Sequence changes in a minibinder against a Micrococcaceae glycosyl hydrolase

The target is a glycosyl hydrolase from Micrococcaceae.

Target sequence: MATLKTMATADTPDLAARADQAARAVTRTFGQRLFFLPGTHIGASYRPNKRLRALLEPWNYWWQAHYVDCLVDAGRRELAAGRRFDGEARPSAGRLASRLVTTIRLRNFLRFVNSYFDDMAWLAMATLRLEELAEATRKPGRRRNARVRESLTLQFDSASTEDLGGGTFWNTARDFKNTPATAPVALYYARTGRREHAQGLLDWLNARLLSPETGLYMDGLRISGGDTVLVPDIYTYNQGPVLGAMLELGGEANVRRAAALIEAVRERLTLKQSNVLKSHGDGDGGLFTGILLRYLARAAADERLPQHARDAAHAMVLDTADAFWKGRSETETPTFSKDPLRPASETYPPGSAVELSTQLQAWMALEAAASLA

Starting binder sequence: GVKEVVEVFEEILEEIEKKYKGGSISKKSFIEKLEDLIGLAELLNFFFPTERARKLIKRLKEILKEVKAEN

In silico complex, binder last:
């Protein structure tokens, strides 16, 4: 244990191998079939769980969407390496992702549309990436993934209204416009050629939800009793897709603001005078920092950004991923901590139920780091 | 099998009914949980049609109708 740990510290870490180990750990631990049907795959929300109850427990649509994204990351590595992440006797990451999209539809009552526009935006972006992977690997699914996005694009269009001067509603109650819905929809529009719509949503975020005090994006604006109420909470995941949308659209103003956002993240969302990002506990919050790390990794490679912003993004990705890795349980299928500065033995003591969200967070961190190698 | 799955549905229904009756979950939350259970029960019956699954679906829909009729 200590000898292996010491040797790994002395050598350049194999970031691709770390990401593969996370992919194996999550897929083996949480993966299951829906009602034992062949050709299905979905992540249980927590482990250990009772037999069949995991199938009937809340399944967390948007956690599954991020699971699709992680599988696409693993699938891109499979393509580059010419081998499967979990051995040739087990399904490829691309096959698991395709089964997961099918299973999301089944579990969501044969539709991809649900009541939450942010959830749907995460899935739409994930299926865009899955379509690209299927095309690159010459696998079927291009039309199926495009059909997912066609139905979901209509939802984003319907929710991106002039109420509150712009922005995108969180859900079908239509009483809250927030960064978690608006920013992913903006990024999706930017990636699918709706550039003016994407810029309009970013402009709204900059006008209404950018904190002048912190330089970070706040959670949202709620309509309550005829009044507009600011929800000023700041989370790591709010920042990621805003950063992503700015870089996707480009232009001097967007790139300048992206650089400023990266520096604000480094100043306000890192821990103990380090480059390690804070985390947000478990449940939905257990996913948040992984989302930010995905977009920081893209920023680290974007030559339009000034060197200091690229260096800051690079350091946050590597140091946060390294912290999750070093804090993991030392088993063949490790458990990762909820918190990058606390070991898994502390945040998940023996007998704990381990949630999919926190494990996806750590996997996203390791994929982000691997993308920088 | 289907019997074991239906029994888990019934356990969950009893749990959420107790929480709703006891006030620890809202009417809205209870309705959402019922709608999810109904969709899953219909999916189960689609792939594995049985009298047990059909009776479960009927019971769940009756409870949902009663709750929506309150107030």
């Amino acid at each position: 244990m200590a000898t292996l740990k010491t040797m790994a510290t002395a050598d350049t870490p194999d970031l691709a191998a770390r990401a593969d180990q996370a992919a194996r750990a999550v897929t083996r631990t949480f993966g299951q079939r829906l009602f034992f049907l062949p050709g299905t795959h979905i992540g249980a929300s927590y482990r250990p769980n009772k037999r069949l109850r995991a199938l009937l427990e809340p399944w967390n649509y948007w956690w599954q969407a991020h699971y699709v994204d992680c599988l696409v990351d693993a699938g891109r590595r499979e393509l580059a390496a010419g081998r499967r992440f979990d051995g040739e006797a087990r399904p490829s990451a691309g096959r698991l992702a395709s089964r997961l999209v099918t299973t999301i539809r089944l579990r969501n009552f044969l539709r991809f549309v649900n009541s939450y526009f942010d959830d749907m935006a995460w899935l739409a972006m994930a299926t865009l990436r899955l379509e690209e992977l299927a095309e690159a690997t010459r696998k079927p699914g291009r039309r199926r993934n495009a059909r997912v996005r066609e139905s979901l694009t209509l939802q984003f269009d319907s929710a991106s209204t002039e109420d509150l001067g712009g922005g995108t509603f969180w859900n079908t109650a239509r009483d809250f416009k927030n960064t978690p819905a608006t920013a992913p929809v903006a990024l999706y529009y930017a990636r699918t050629g709706r550039r003016e719509h994407a810029q309009g949503l970013l402009d709204w975020l900059n006008a209404r939800l950018l904190s002048p005090e912190t330089g970070l994006y706040m959670d949202g604006l709620r309509i309550s009793g005829g009044d507009t109420v600011l929800v000023p909470d700041i989370y790591t995941y709010n920042q990621g897709p805003v950063l992503g949308a700015m870089l996707e659209l480009g232009g001097e103003a967007n790139v300048r603001r992206a650089a400023a956002l990266i520096e604000a993240v480094r100043e306000r969302l890192t821990l103990k005078q380090s480059n390690v990002l804070k985390s947000h506990g478990d449940g939905d919050g257990g996913l948040f920092t992984g989302i930010l790390l995905r977009y920081l990794a893209r920023a680290a490679a974007d030559e339009r950004l000034p060197q200091h912003a690229r260096d800051a993004a690079h350091a946050m990705v590597l140091d946060t991923a390294d912290a999750f890795w070093k804090g993991r349980s030392e088993t063949e299928t490790p458990t990762f901590s909820k918190d990058p500065l606390r070991p898994a033995s502390e945040t998940y003591p023996p007998g704990s139920a381990v949630e999919l969200s926190t494990q996806l967070q750590a996997w996203m961190a390791l994929e982000a780091a691997a993308s920088l190698a | 099998g289907v019997k074991e799955v239906v029994e888990v549905f019934e356990e969950i229904l009893e749990e959420i009914e107790k929480k709703y009756k006891g006030g620890s979950i809202s009417k809205k939350s209870f309705i959402e949980k019922l709608e999810d259970l109904i969709g899953l029960a219909e999916l189960l019956n689609f792939f594995f049609p049985t009298e047990r699954a059909r009776k479960l679906i009927k019971r769940l829909k009756e409870i949902l109708k009663e709750v929506k009729a309150e107030n």

All structures and effects described here are predicted, and none comes from a measurement.

1. The first mutant carries E4N+F9Y in binder helix 1. The starting design, which serves as the template, has no reliable placement on the target, so neither old residue has assignable contacts. The result is a predicted loss, and the template stays. The mutant cannot be placed reliably either, leaving the loss unexplained.

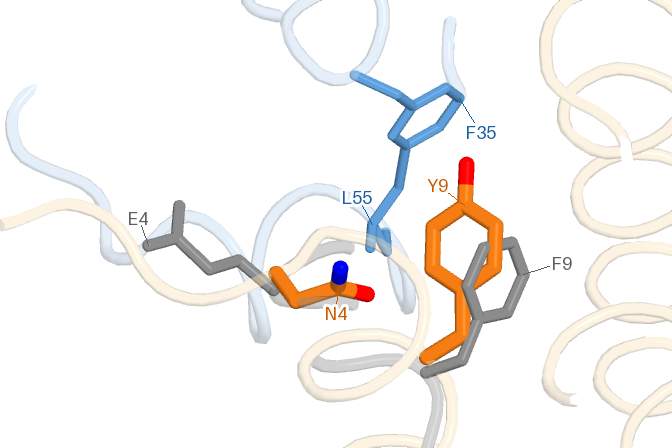
E4N+F9Y near target F35 and L55, with the old binder overlaid on the new pose; old side chains are gray, new ones orange and target residues blue. Dashes in these pictures mark polar contacts in a single prediction; the text goes by what most predictions agree on, which may be fewer bonds.

2. L37Q+L40M replaces two helix 2 leucines, again without known contacts. The predicted gain is large, and this mutant becomes the template. Binder Q37 hydrogen-bonds to the backbone of target L56 and rests against P58, while binder M40 lies among target F35, L56, R107 and F109. An amide offers a hydrogen bond that leucine cannot, and flexible methionine plausibly adapts to the largely nonpolar patch, but the two contributions are not separated.

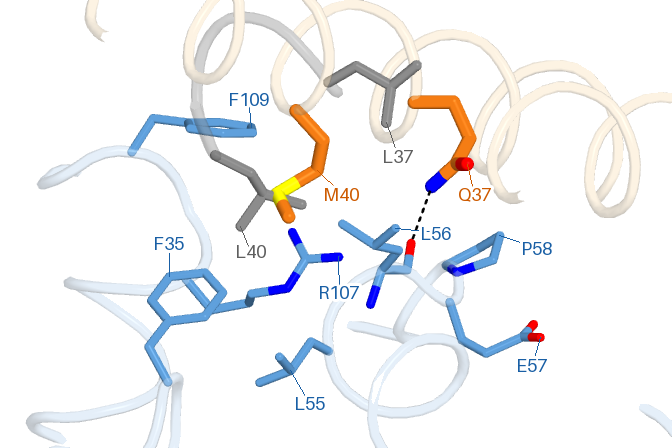
L37Q+L40M with target F35, L55, L56, E57, P58, R107 and F109.

3. F9V+S29A shrinks a helix 1 residue that contacts target L56 and a helix 2 residue that grazes target D284. The pair is computed to be strongly unfavorable and is dropped. A29 still grazes D284, but V9 has no stable contact, and binder M40 loses target F35, R107 and F109. The phenylalanine ring may both cover L56 and help seat M40, although S29A could share the blame.

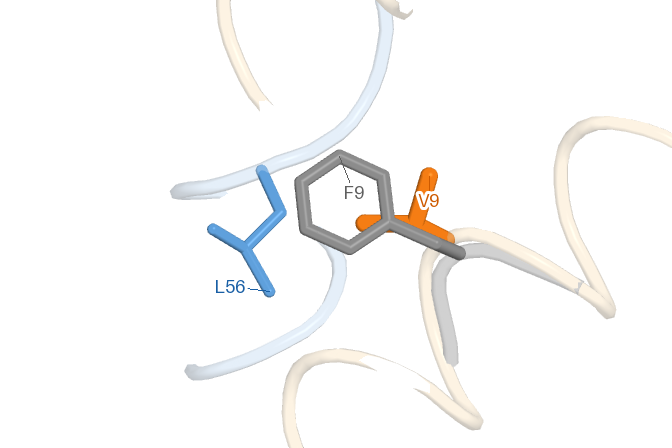
F9V beside target L56.

4. V8E puts a charge in helix 1 where valine meets target L52, R53 and L56. This mutant is predicted to bind more weakly, so V8 remains. E8 keeps those neighbors, and both it and binder E11 form salt bridges with target K50 and R53. However, the binder shifts, and its V5, I12 and K28 lose target L56, P58 and Y116, respectively. The added ion pairs apparently do not repay the disturbed packing.

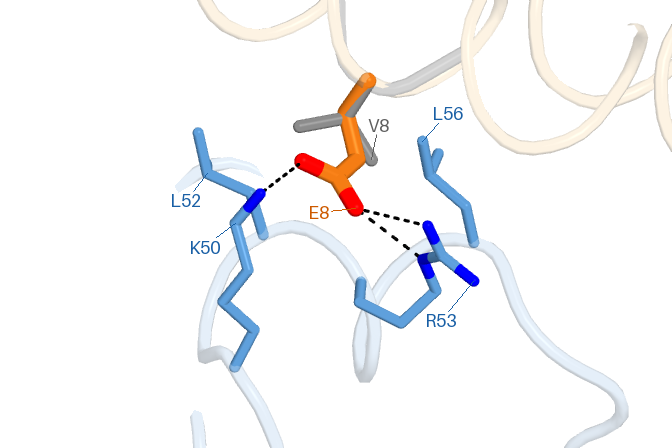
V8E with target K50, L52, R53 and L56, the old binder overlaid on the new pose.

5. I12R+K33M alters both contacting helices. Binder I12 sits against target R53, L56, E57 and P58, while binder K33 touches P58 and hydrogen-bonds to target N60. The mutant is inferior by the score and is not kept. R12 only brushes L56 and P58, M33 has no lasting contact, and in the shifted pose binder K28 loses its packing against target Y116 and W170. Arginine probably suits this compact site near R53 poorly, though the lost hydrogen bond may also matter.

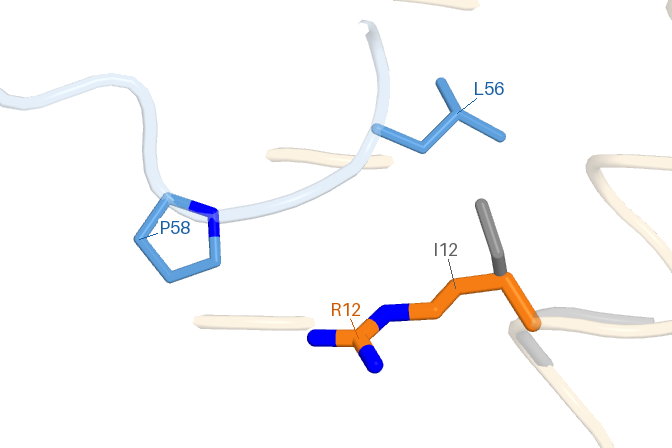
I12R with target L56 and P58, the old binder overlaid on the new pose.

6. E15Q+K33Y replaces the helix 1 salt-bridge partner of target R53 and the lysine contacting target P58 and N60. A large predicted loss follows, leaving the template unchanged. Q15 hydrogen-bonds to R53, and Y33 keeps P58 but not N60. Binder E11 picks up a salt bridge to R53, while binder I12 and Q37 lose P58. Either the missing charge or crowding of the proline by tyrosine could be responsible.

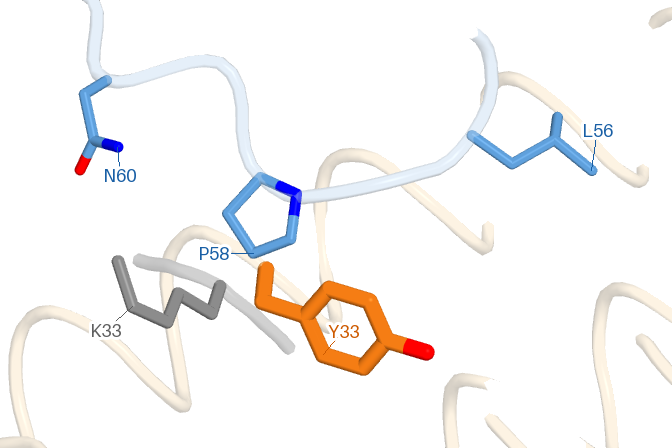
K33Y with target L56, P58 and N60.

7. E32Q+K33E changes adjacent helix 2 residues. Binder E32 lies against target Y116, near the like charge of target D119, and K33 contacts target P58 and N60. Predicted binding is much weaker, and neither change is kept. Neither new residue holds a steady contact, and binder V5 loses target L56. Disengagement of this stretch of helix is a likely cause, but it cannot be assigned to one change.

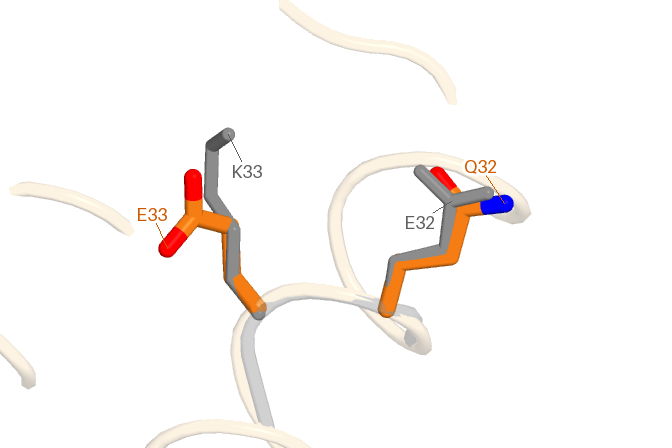
E32Q+K33E, with the old binder overlaid on the new pose and no target residue close enough to draw.

8. D36I+G39M lies further along helix 2, where D36 hydrogen-bonds to target W59 and forms a salt bridge with target R107, and G39 just reaches target F109. The mutant is far inferior by the score and is discarded. It no longer has a dependable placement. Isoleucine can make neither polar interaction, and methionine may not fit where glycine did; either could explain the result.

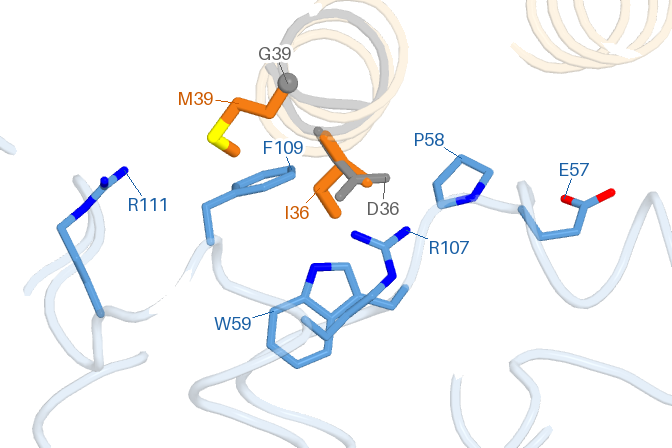
D36I+G39M overlaid on the template's pose, with target E57, P58, W59, R107, F109 and R111.

9. S29Y enlarges a helix 2 serine that has only marginal contact with target D284. The change is computed to be unfavorable, and serine stays. Y29 finds no stable partner. A small side chain may suit this position better, but the contacts say little about why.

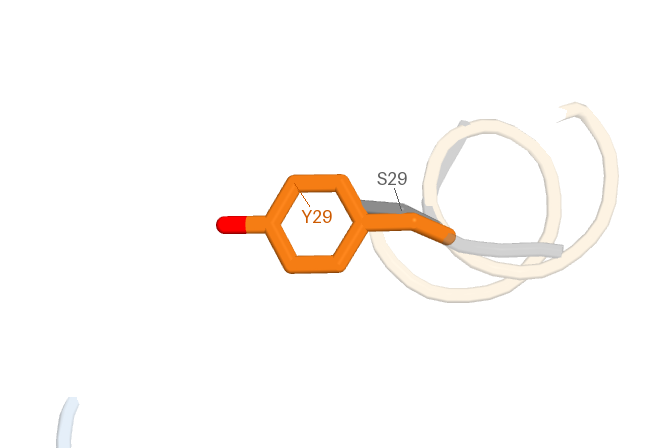
S29Y, with the old binder overlaid on the new pose and no target residue close enough to draw.

10. I12M+E35R replaces the isoleucine against target R53, L56, E57 and P58, and a helix 2 glutamate that skims target Y116. The outcome is a predicted loss, so the template stands. M12 retains only R53 and L56, and R35 makes no persistent contact. The pose moves, bringing binder V5 and L43 onto target F35 while binder K28 loses its packing with target Y116 and W170. The resemblance to mutant 5 suggests that branched isoleucine helps set the pose, though both mutants carry a second change.

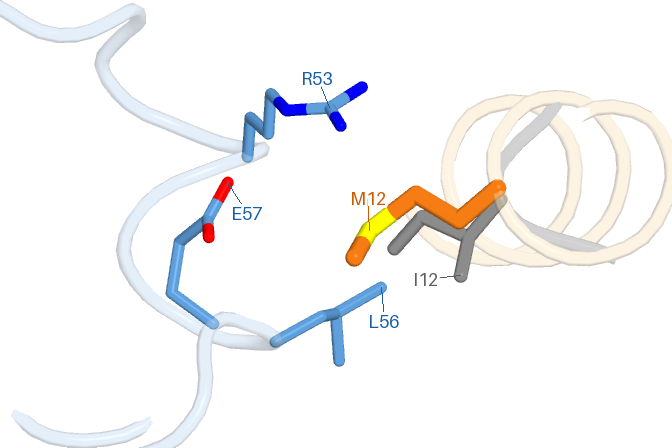
I12M with target R53, L56 and E57, the old binder overlaid on the new pose.

11. E15D+K33H shortens the acid paired with target R53 and replaces the lysine at target P58 and N60. This mutant is superior by the score and becomes the template. D15 keeps the salt bridge, and H33 rests on P58, without the N60 hydrogen bond in this model. Binder S29 gains a hydrogen bond to target D284, while binder V5 loses target L56. Compared with mutant 6, the retained charge and smaller ring may allow a better fit, but neither is tested alone.

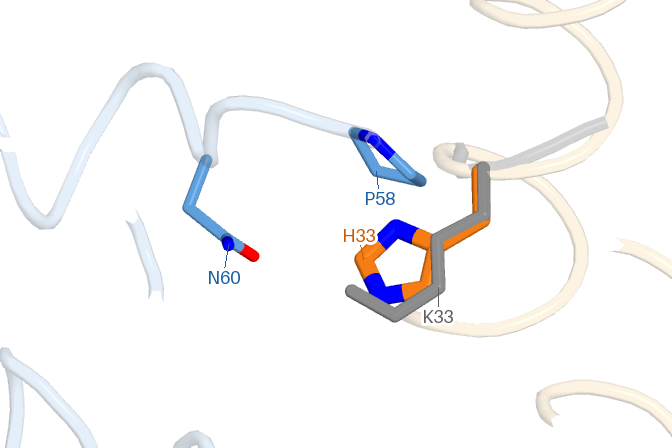
K33H with target P58 and N60.

12. E4K+K28L changes a helix 1 residue at the fringe of target L52, and a helix 2 lysine that lies against target Y116 and W170 and forms salt bridges with D118 and D119. Predicted binding is essentially unchanged, and the template is retained. K4 remains peripheral, while L28 contacts target S115 and N171. Binder S29 trades its hydrogen bond to target D284 for one to Y116, binder E32 gains one to the target S115 backbone, and binder D36 loses its bond to target W59. The new contacts may offset the lost ones.

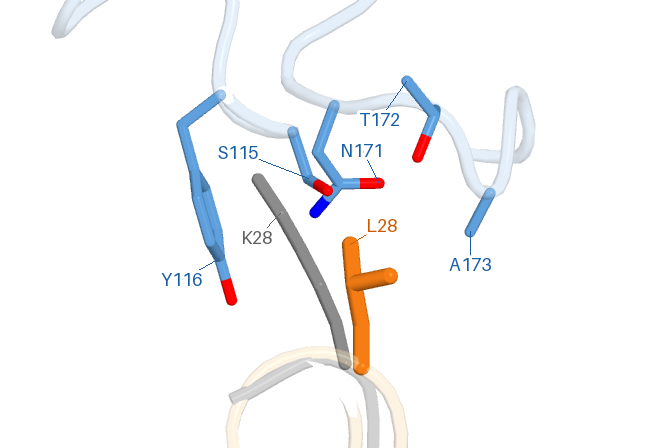
K28L with target S115, Y116, N171, T172 and A173, the old binder overlaid on the new pose.

13. I12D+D15Q moves an acid one turn along helix 1, from the salt bridge with target R53 to the site bounded by target R53, L56, E57 and P58. The predicted loss is large, and the mutant is set aside. No reliable pose remains. A carboxylate is probably costly beside L56, P58 and acidic E57, and removing the salt bridge may add to the penalty.

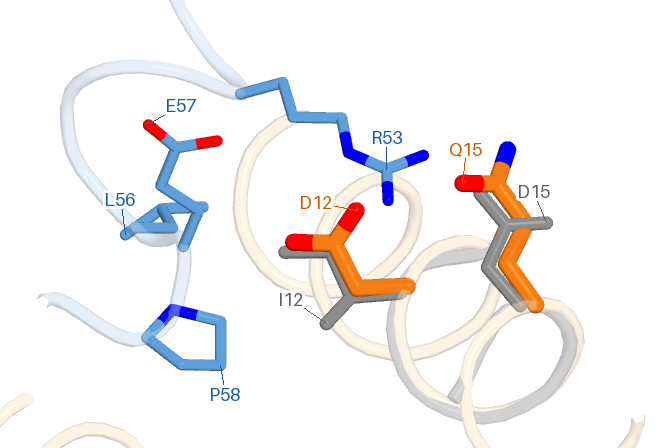
I12D+D15Q overlaid on the template's pose, with target R53, L56, E57 and P58.

14. E32Q+H33D neutralizes the glutamate by target Y116 and D119 and replaces the histidine on target P58. The pair is computed to be about neutral and is not adopted. Q32 keeps Y116 and hydrogen-bonds to D119, while D33 still meets P58. Relief of repulsion at position 32 could be masking a cost at 33. Despite mutant 7, an acid at 33 is therefore tolerated in at least one setting.

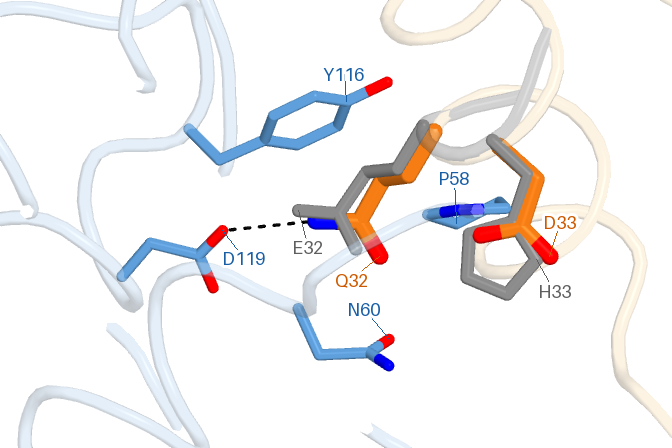
E32Q+H33D with target P58, N60, Y116 and D119.

15. E32L changes only the glutamate that touches target Y116 close to target D119. The mutant is predicted to bind more tightly and becomes the template. L32 stays against Y116, and binder I12 loses its contact with target E57. Leucine likely helps by presenting a nonpolar surface to the aromatic ring while removing the repulsion from D119.

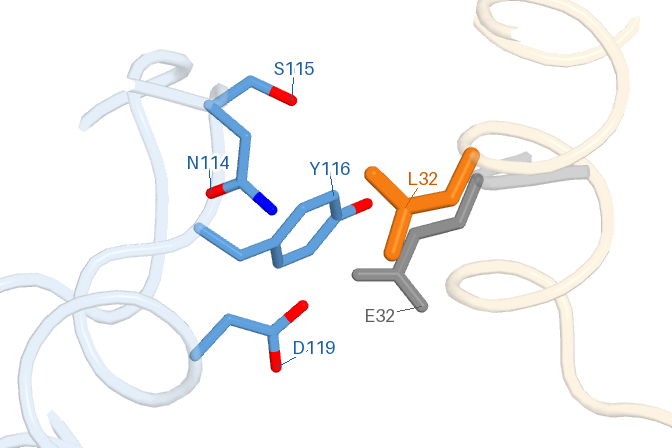
E32L with target N114, S115, Y116 and D119.

16. E35Q+L60Y alters a helix 2 residue that now lightly touches target S115 and a helix 3 residue without a stable target contact. There is no clear predicted difference, and the template stays. Q35 remains marginal and Y60 does not engage the target, although binder V5 regains target L56. Both positions seem to contribute little to the interface.

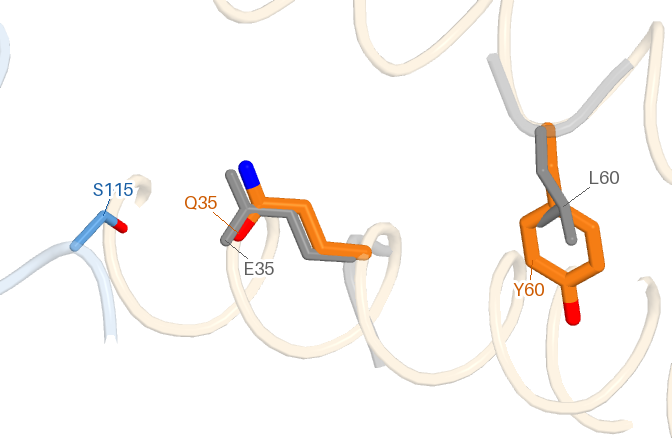
E35Q+L60Y with target S115.

The best design overall is mutant 15, which carries E15D+E32L+K33H+L37Q+L40M relative to the start. It is far superior to the starting design by the score, and its interface is predicted with confidence.

Final binder sequence: GVKEVVEVFEEILEDIEKKYKGGSISKKSFILHLEDQIGMAELLNFFFPTERARKLIKRLKEILKEVKAEN

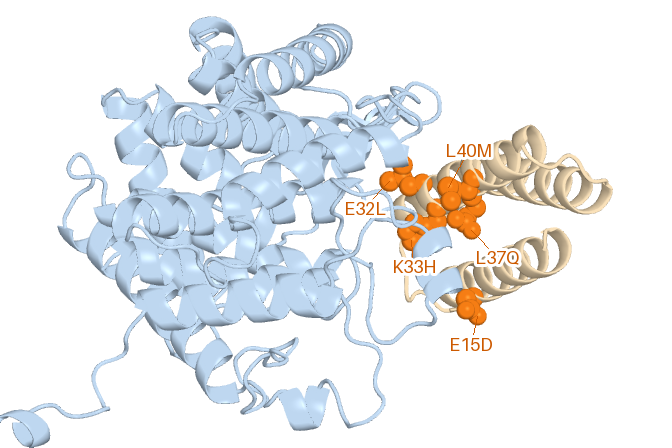
The final complex, with the target pale blue, the binder pale orange and the side chains that differ from the start as orange spheres.

The predictions favor an interface built from binder helices 1 and 2. On helix 1, they favor nonpolar V8, F9 and I12 around target L56, with I12 extending to target P58, and an acid at position 15 to pair with target R53. On helix 2, they favor the pair that first gives a defined pose: Q37, whose amide bonds to the target L56 backbone, and M40, which fits among target F35, L56, R107 and F109. Binder D36 adds a short acid for target W59 and R107.

Earlier in helix 2, the predictions prefer leucine to glutamate at position 32, against target Y116, and a small polar residue at 29, near target D284. Binder H33 rests on target P58 and, in the final model, also hydrogen-bonds to N60. Binder K28 complements target D118 and D119, although a mutant with leucine there fares about as well.

The predictions disfavor glutamate at binder position 8, even with its added salt bridges, and tyrosine at 29. With less certainty, because the evidence comes from paired changes, they also argue against shrinking F9, placing a charge or methionine at 12, neutralizing position 15, putting tyrosine at 33, and making position 36 nonpolar while enlarging G39.